A methionine on a helix, with a phenylalanine one turn away, gives this site an oily patch among acidic side chains. The target is a bacterial KTSC domain-containing protein, and the binder is a nanobody. Every structure and binding outcome here is computed; nothing has been measured.

Target sequence: MEMISVNSSHIEAIGYDEDKAVLIIEFLSGAAYEYYDIPSYMFDELMSADSKGTYANENLYKRLGQSRIR

Starting nanobody: QVQLVESGGGLVQAGGSLRLSCAVSGRDSDRDILGWFRQAPGKEREFVATIIWRADATLYADSVKGRFTISRDTAKNMVFLQMNSLKIEDTALYYCAVRERGSYRGLIRAEAYDYWGQGTQVTVSS

A model of the two together, with the target as the first chain:
């Protein structure tokens, strides 16, 4: 999975596996999380968002299945 | 209509450095995805690096991480590839490419890019 480095206050990189509908966020803290059942349009919205942290907080952190992987 | 012109290629000794430039015209710089690919003789085009113009987000092939840096100059509509610690296996024709469709998926695949330059040759000698 290709991890795209981003310019954000707390996110270091974002990756997406379209076939599995899994989104991965690596945080500047060193933690990483997988988010399940993420449609491709949400990944595209996250990548185009002015604040990726705000988008993730509103759409990913609270409402979708997830697992910490690091 | 998007047009791409690469420059900066040449002959360099292993361990040396080169800086490639890609002049981009005819595109909306705020939304485009720009990449560098390379093709060695007898091989398929290989992903090198991509920058998402507006977000200043970057992706690198593992083989070039830490050695190559992609960057942009929004005022001049230019994209650069700084290549340090060059190796013989970096010898290739280097292409600049643009994707206009707004999707951020599949950035390592050449098929995802809509417009291509003519390429600039980089030759690394021992």

Numbering is sequential along each chain, not by an antibody scheme. At the start, the nanobody's CDR3 meets the target's helix around F43 and M47, while CDR2 runs along its residues 2 to 6 and reaches D50. Each design is built from, and compared with, the best design so far.

## Design 1: positions 103 and 104

S103K/Y104Q, in CDR3, has a negative predicted effect. Binder Y104 originally rests against target F43, D44, M47 and S48, with a backbone hydrogen bond to D44, which S103 only grazes. The variant has no reliable pose, perhaps because glutamine cannot cover that patch as a ring does.

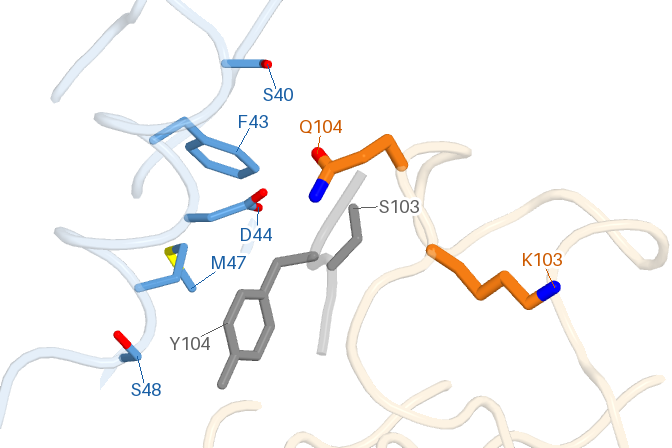
S103K/Y104Q overlaid on the earlier pose near F43, D44 and M47, with old side chains gray, new ones orange and target residues blue. Each close-up shows one of several predicted models, with close polar atoms joined by dashes; the text counts only contacts that most of the models share.

## Design 2: positions 104 and 108

Y104R/I108N is expected to hurt. Arginine might suit target D44, but it displaces the aromatic ring, while asparagine replaces the isoleucine lying against target E2. No dependable placement emerges.

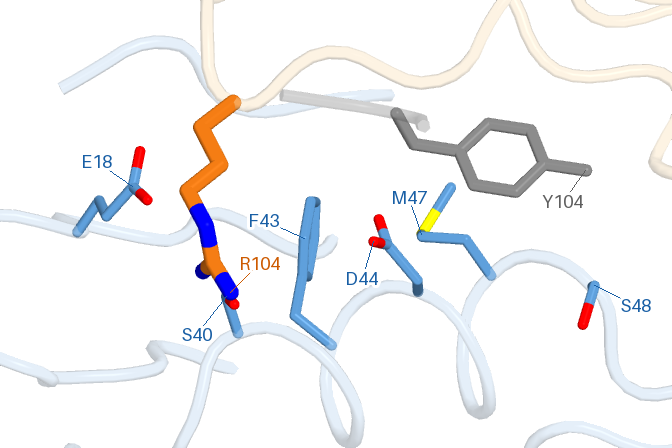
Y104R overlaid on the earlier pose beside target F43, D44 and M47.

## Design 3: positions 59 and 104

With L59V/Y104L, the modelled interaction gets weaker. Valine shortens the CDR2 side chain touching target E2 and I4, and leucine keeps position 104 hydrophobic but not flat. The pose is uncertain, and either change could be responsible.

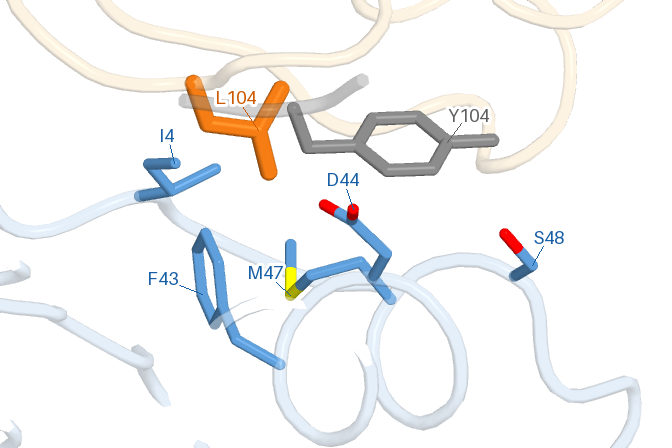
Y104L beside target F43, D44 and M47.

## Design 4: positions 104 and 107

Y104V/L107F underperforms in silico, with no convincing pose. Valine probably cannot span the helix surface, and phenylalanine adds bulk where binder L107 only brushes target I4.

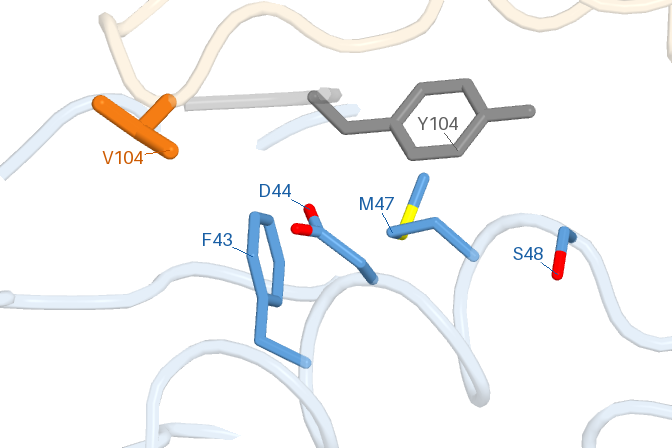
Y104V overlaid on the earlier pose near target F43 and M47.

## Design 5: positions 105 and 108

The predicted effect of R105Y/I108Y is negative. Binder R105 lies against target Y16, E18, S40 and F43 and forms salt bridges with E18 and D44. Tyrosine cannot supply that charge, and the other new ring alters the contact with target E2. The placement becomes unreliable.

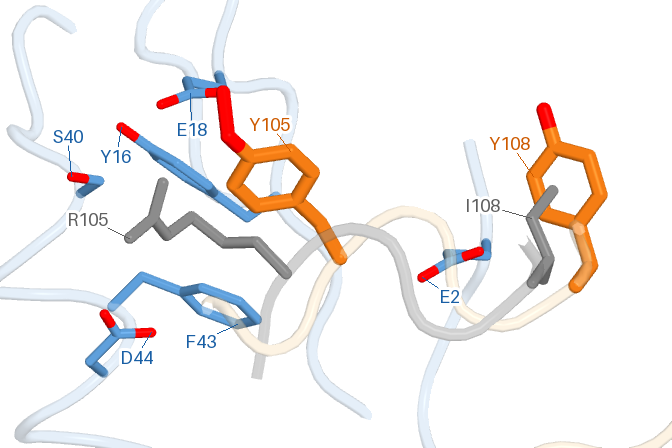
R105Y/I108Y near target E2, E18 and D44.

## Design 6: positions 57, 105 and 107

A57P/R105A/L107F is also expected to hurt, and its pose is unresolved. Alanine strips away the arginine's charge and reach, a plausible cause, though proline also constrains CDR2 beside target V6 and position 107 grows.

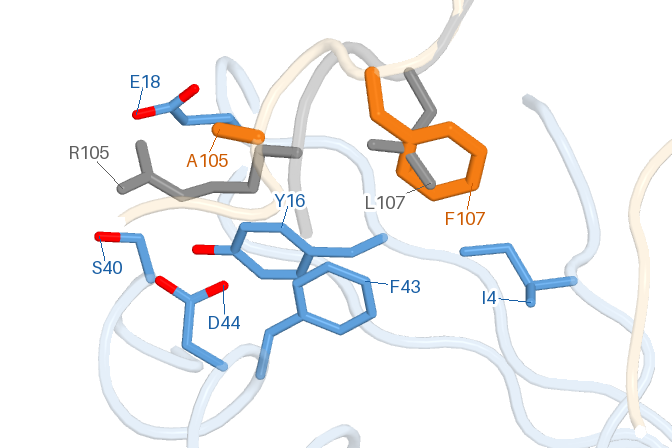
R105A/L107F overlaid on the earlier pose near target I4, E18 and D44.

## Design 7: positions 52 and 55

The modelled interaction weakens with I52F/A55E. In CDR2, I52 skims target M47, and A55 skims target N7, M47 and K52. The larger replacements may crowd this area, but without a trustworthy pose that is a guess.

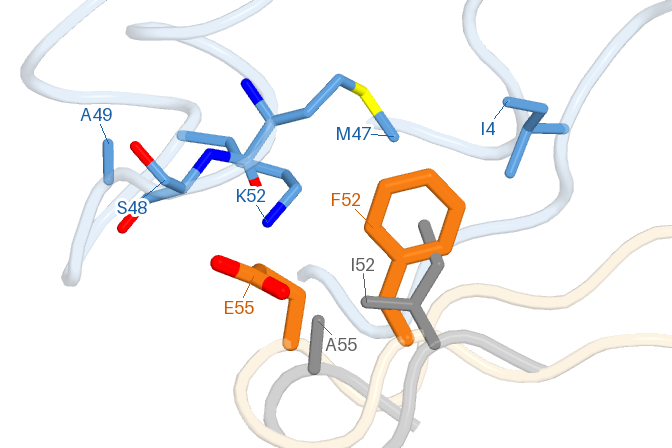
I52F/A55E near target M47 and K52.

## Design 8: positions 59 and 107

L59M/L107V underperforms in silico. Both binder leucines sit by target I4, and both replacements stay hydrophobic, yet the pose becomes doubtful. The contacts offer no clear explanation.

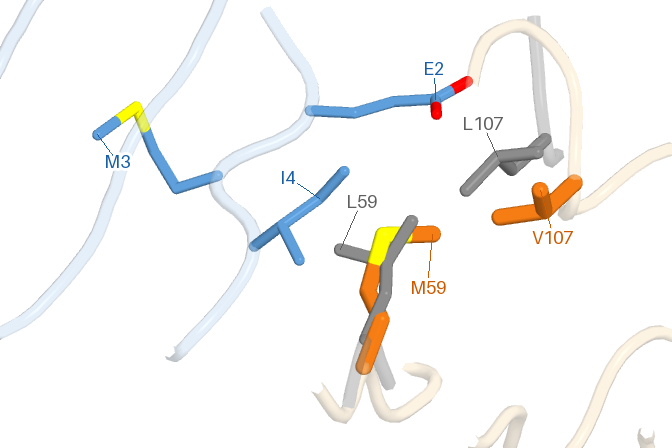
L59M/L107V beside target E2, M3 and I4.

## Design 9: positions 52 and 104

For I52T/Y104E, the predicted effect is negative, again without a settled pose. Glutamate likely puts a repelling charge near target D44, while threonine adds polarity by target M47. The starting nanobody remains the best design so far.

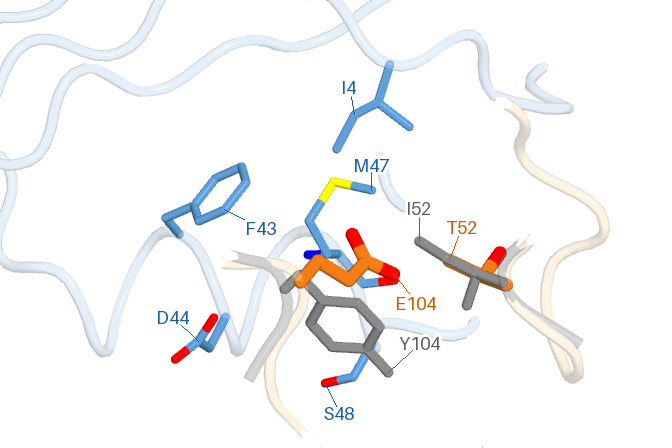
I52T/Y104E overlaid on the earlier pose near target D44 and M47.

## Design 10: positions 106 and 108

G106Y/I108S is expected to help. Binder G106 has no stable contact, whereas tyrosine hydrogen-bonds to target E18. Serine trades isoleucine's packing on target E2 for side-chain and backbone hydrogen bonds, and binder L107 settles against target I4. Hydroxyl donors plausibly suit these glutamates. Both changes carry forward.

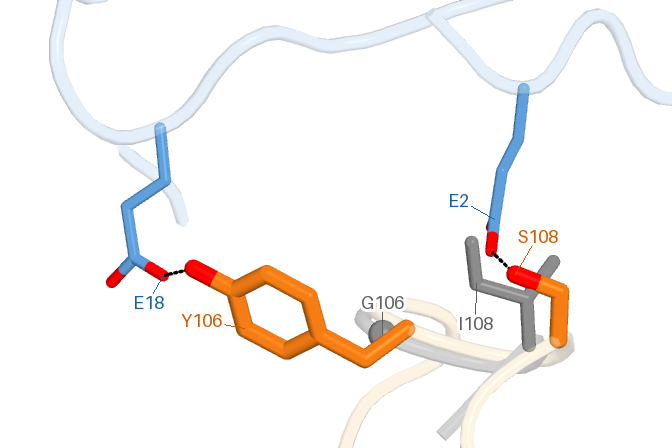
G106Y/I108S with target E2 and E18.

## Design 11: positions 30, 55 and 56

With D30S/A55D/D56G, the modelled interaction gets much stronger. In place of alanine's glancing contacts, binder D55 makes a salt bridge with target K52 and a backbone hydrogen bond to target N7. Position 56 still only brushes N7, and position 30, in CDR1, makes no lasting contact. The new charge pair is the likeliest contributor, though it is not isolated. All three changes are kept.

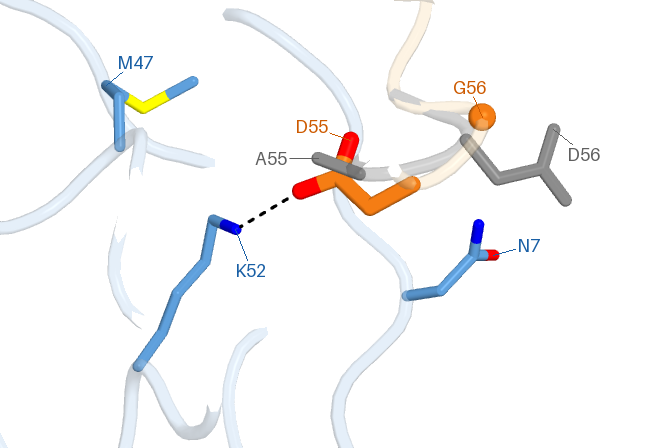
A55D/D56G near target N7, M47 and K52.

## Design 12: positions 55 and 106

D55N/Y106F has a strongly negative predicted effect. Neutral asparagine loses the links to target K52 and N7, bonding to M47's backbone instead. Phenylalanine lacks the hydroxyl that reached target E18. Binder R105 also loses its bridge to D44, and L107 its packing on I4.

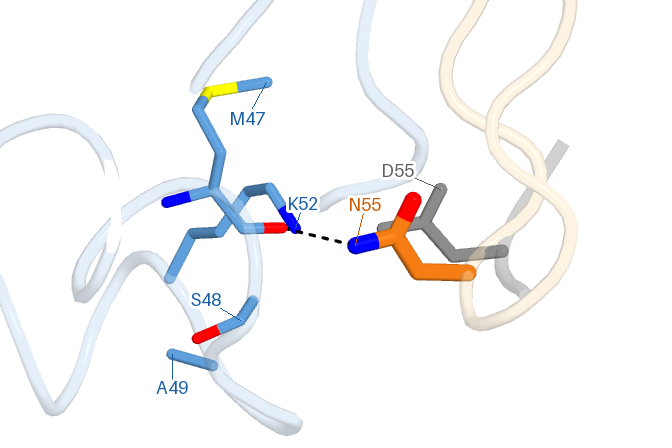
D55N near target M47 and K52.

## Design 13: positions 57 and 112

A57S/A112K outperforms the best design so far in silico. Serine rests on target V6 as alanine did, and position 112, in CDR3, has no steady contact before or after. Binder Y106 gains a backbone hydrogen bond to target E2. The lysine might complement the acidic target from a distance, but the cause is unclear. Both changes are retained.

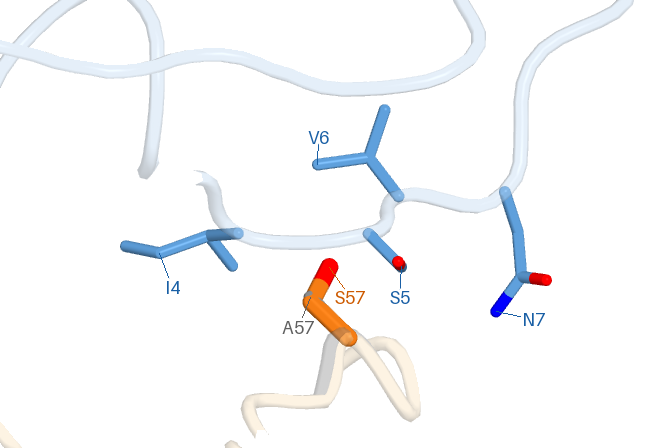
A57S beside target S5, V6 and N7.

## Design 14: positions 58 and 104

T58S/Y104W is expected to hurt considerably. Serine keeps threonine's backbone pairing with target S5. Tryptophan keeps tyrosine's contacts and adds hydrogen bonds to target S48 and the D44 backbone. The contacts do not explain the drop, and extra bonds evidently need not improve a design.

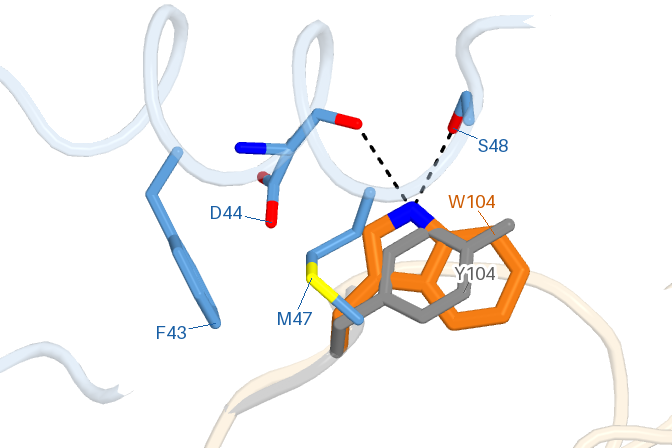
Y104W against target F43, D44, M47 and S48.

## Design 15: positions 57 and 58

The modelled interaction gets far weaker with S57F/T58S, which has no credible pose. Phenylalanine may be too large beside target V6. However, this design and the previous one share T58S, so losing threonine's strand-favoring branch could also matter.

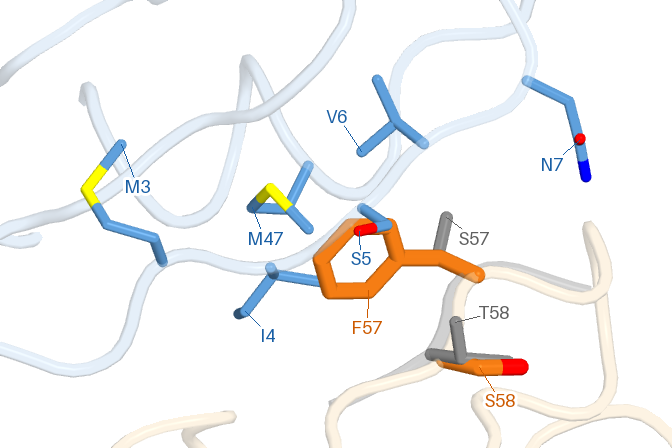
S57F/T58S overlaid on the earlier pose along target I4, S5 and V6.

## Design 16: positions 55 and 108

D55N/S108T underperforms by a wide margin in silico. Asparagine keeps the bond to target N7 and adds one to M47's backbone, but again forfeits the K52 salt bridge, suggesting that the charge matters. Threonine retains a hydrogen bond to target E2 and packs there, but loses serine's backbone bond. Binder R54 and Y106 lose their bonds involving the backbone at target S48 and E2, respectively.

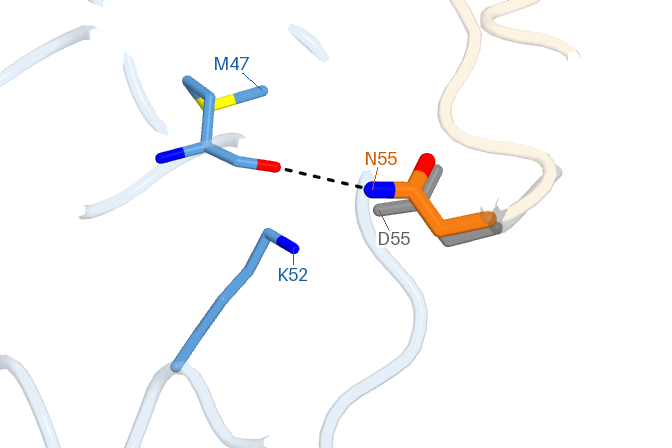
D55N with target M47 and K52.

## Design 17: positions 31, 32 and 34

R31N/D32S/L34V leaves the predicted interaction essentially unchanged. These CDR1 positions make no persistent target contact in either form, although binder Y106 loses its backbone bond to target E2. The changes are not kept.

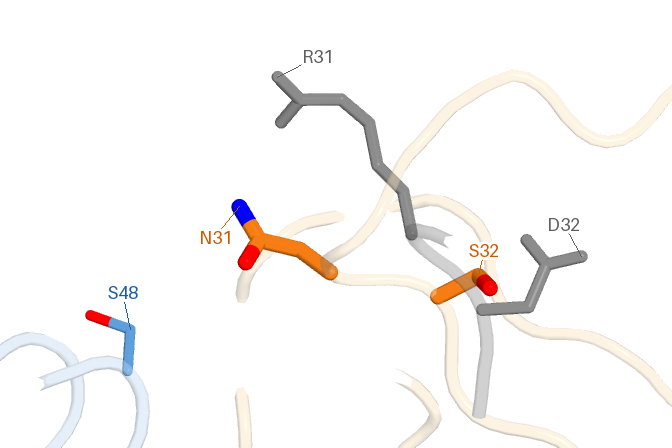
R31N/D32S with target S48.

## Design 18: positions 54 and 108

R54Y/S108T has a large negative predicted effect. Binder R54, in CDR2, forms a salt bridge with target D50 and a hydrogen bond to S48's backbone; tyrosine manages only a hydrogen bond to D50. Threonine again loses the backbone bond to target E2, as do binder Y106 and L107. Either loss could contribute.

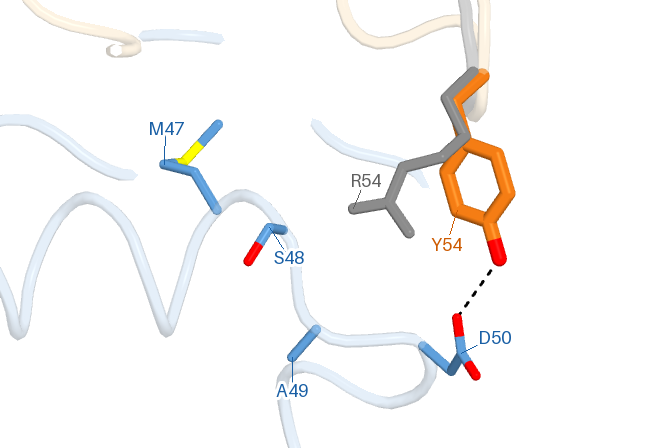
R54Y near target S48 and D50.

## The resulting nanobody

Design 13 is the best overall, carrying D30S/A55D/D56G/A57S/G106Y/I108S/A112K. It far outperforms the start in silico, with a confidently predicted interface.

Final sequence: QVQLVESGGGLVQAGGSLRLSCAVSGRDSSRDILGWFRQAPGKEREFVATIIWRDGSTLYADSVKGRFTISRDTAKNMVFLQMNSLKIEDTALYYCAVRERGSYRYLSRAEKYDYWGQGTQVTVSS

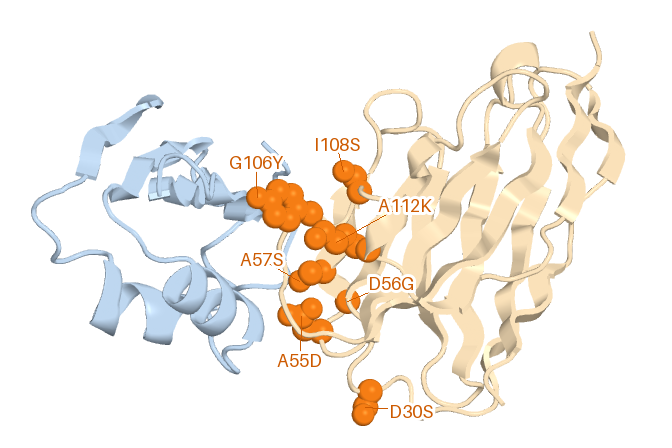
The whole final complex, with the target pale blue, the binder pale orange and side chains that differ from the start as orange spheres.

## What this target wants

The predictions favor an aromatic side chain flanked by matched charges: binder Y104 on target F43 and M47, R105 bridging target E18 and D44, R54 paired with target D50, and D55 with target K52. They also favor hydroxyls facing the target's glutamates, with binder Y106 at E18 and S108 at E2. Along the target's N-terminal stretch, they favor a small residue at binder position 57, T58 pairing with target S5, and leucines at 59 and 107.

Because changes always come in groups, each preference is an inference. With that caution, the predictions argue against replacing Y104, even with tryptophan, neutralizing positions 54, 55 or 105, adding bulk at 57 or 108, and trimming T58 to serine.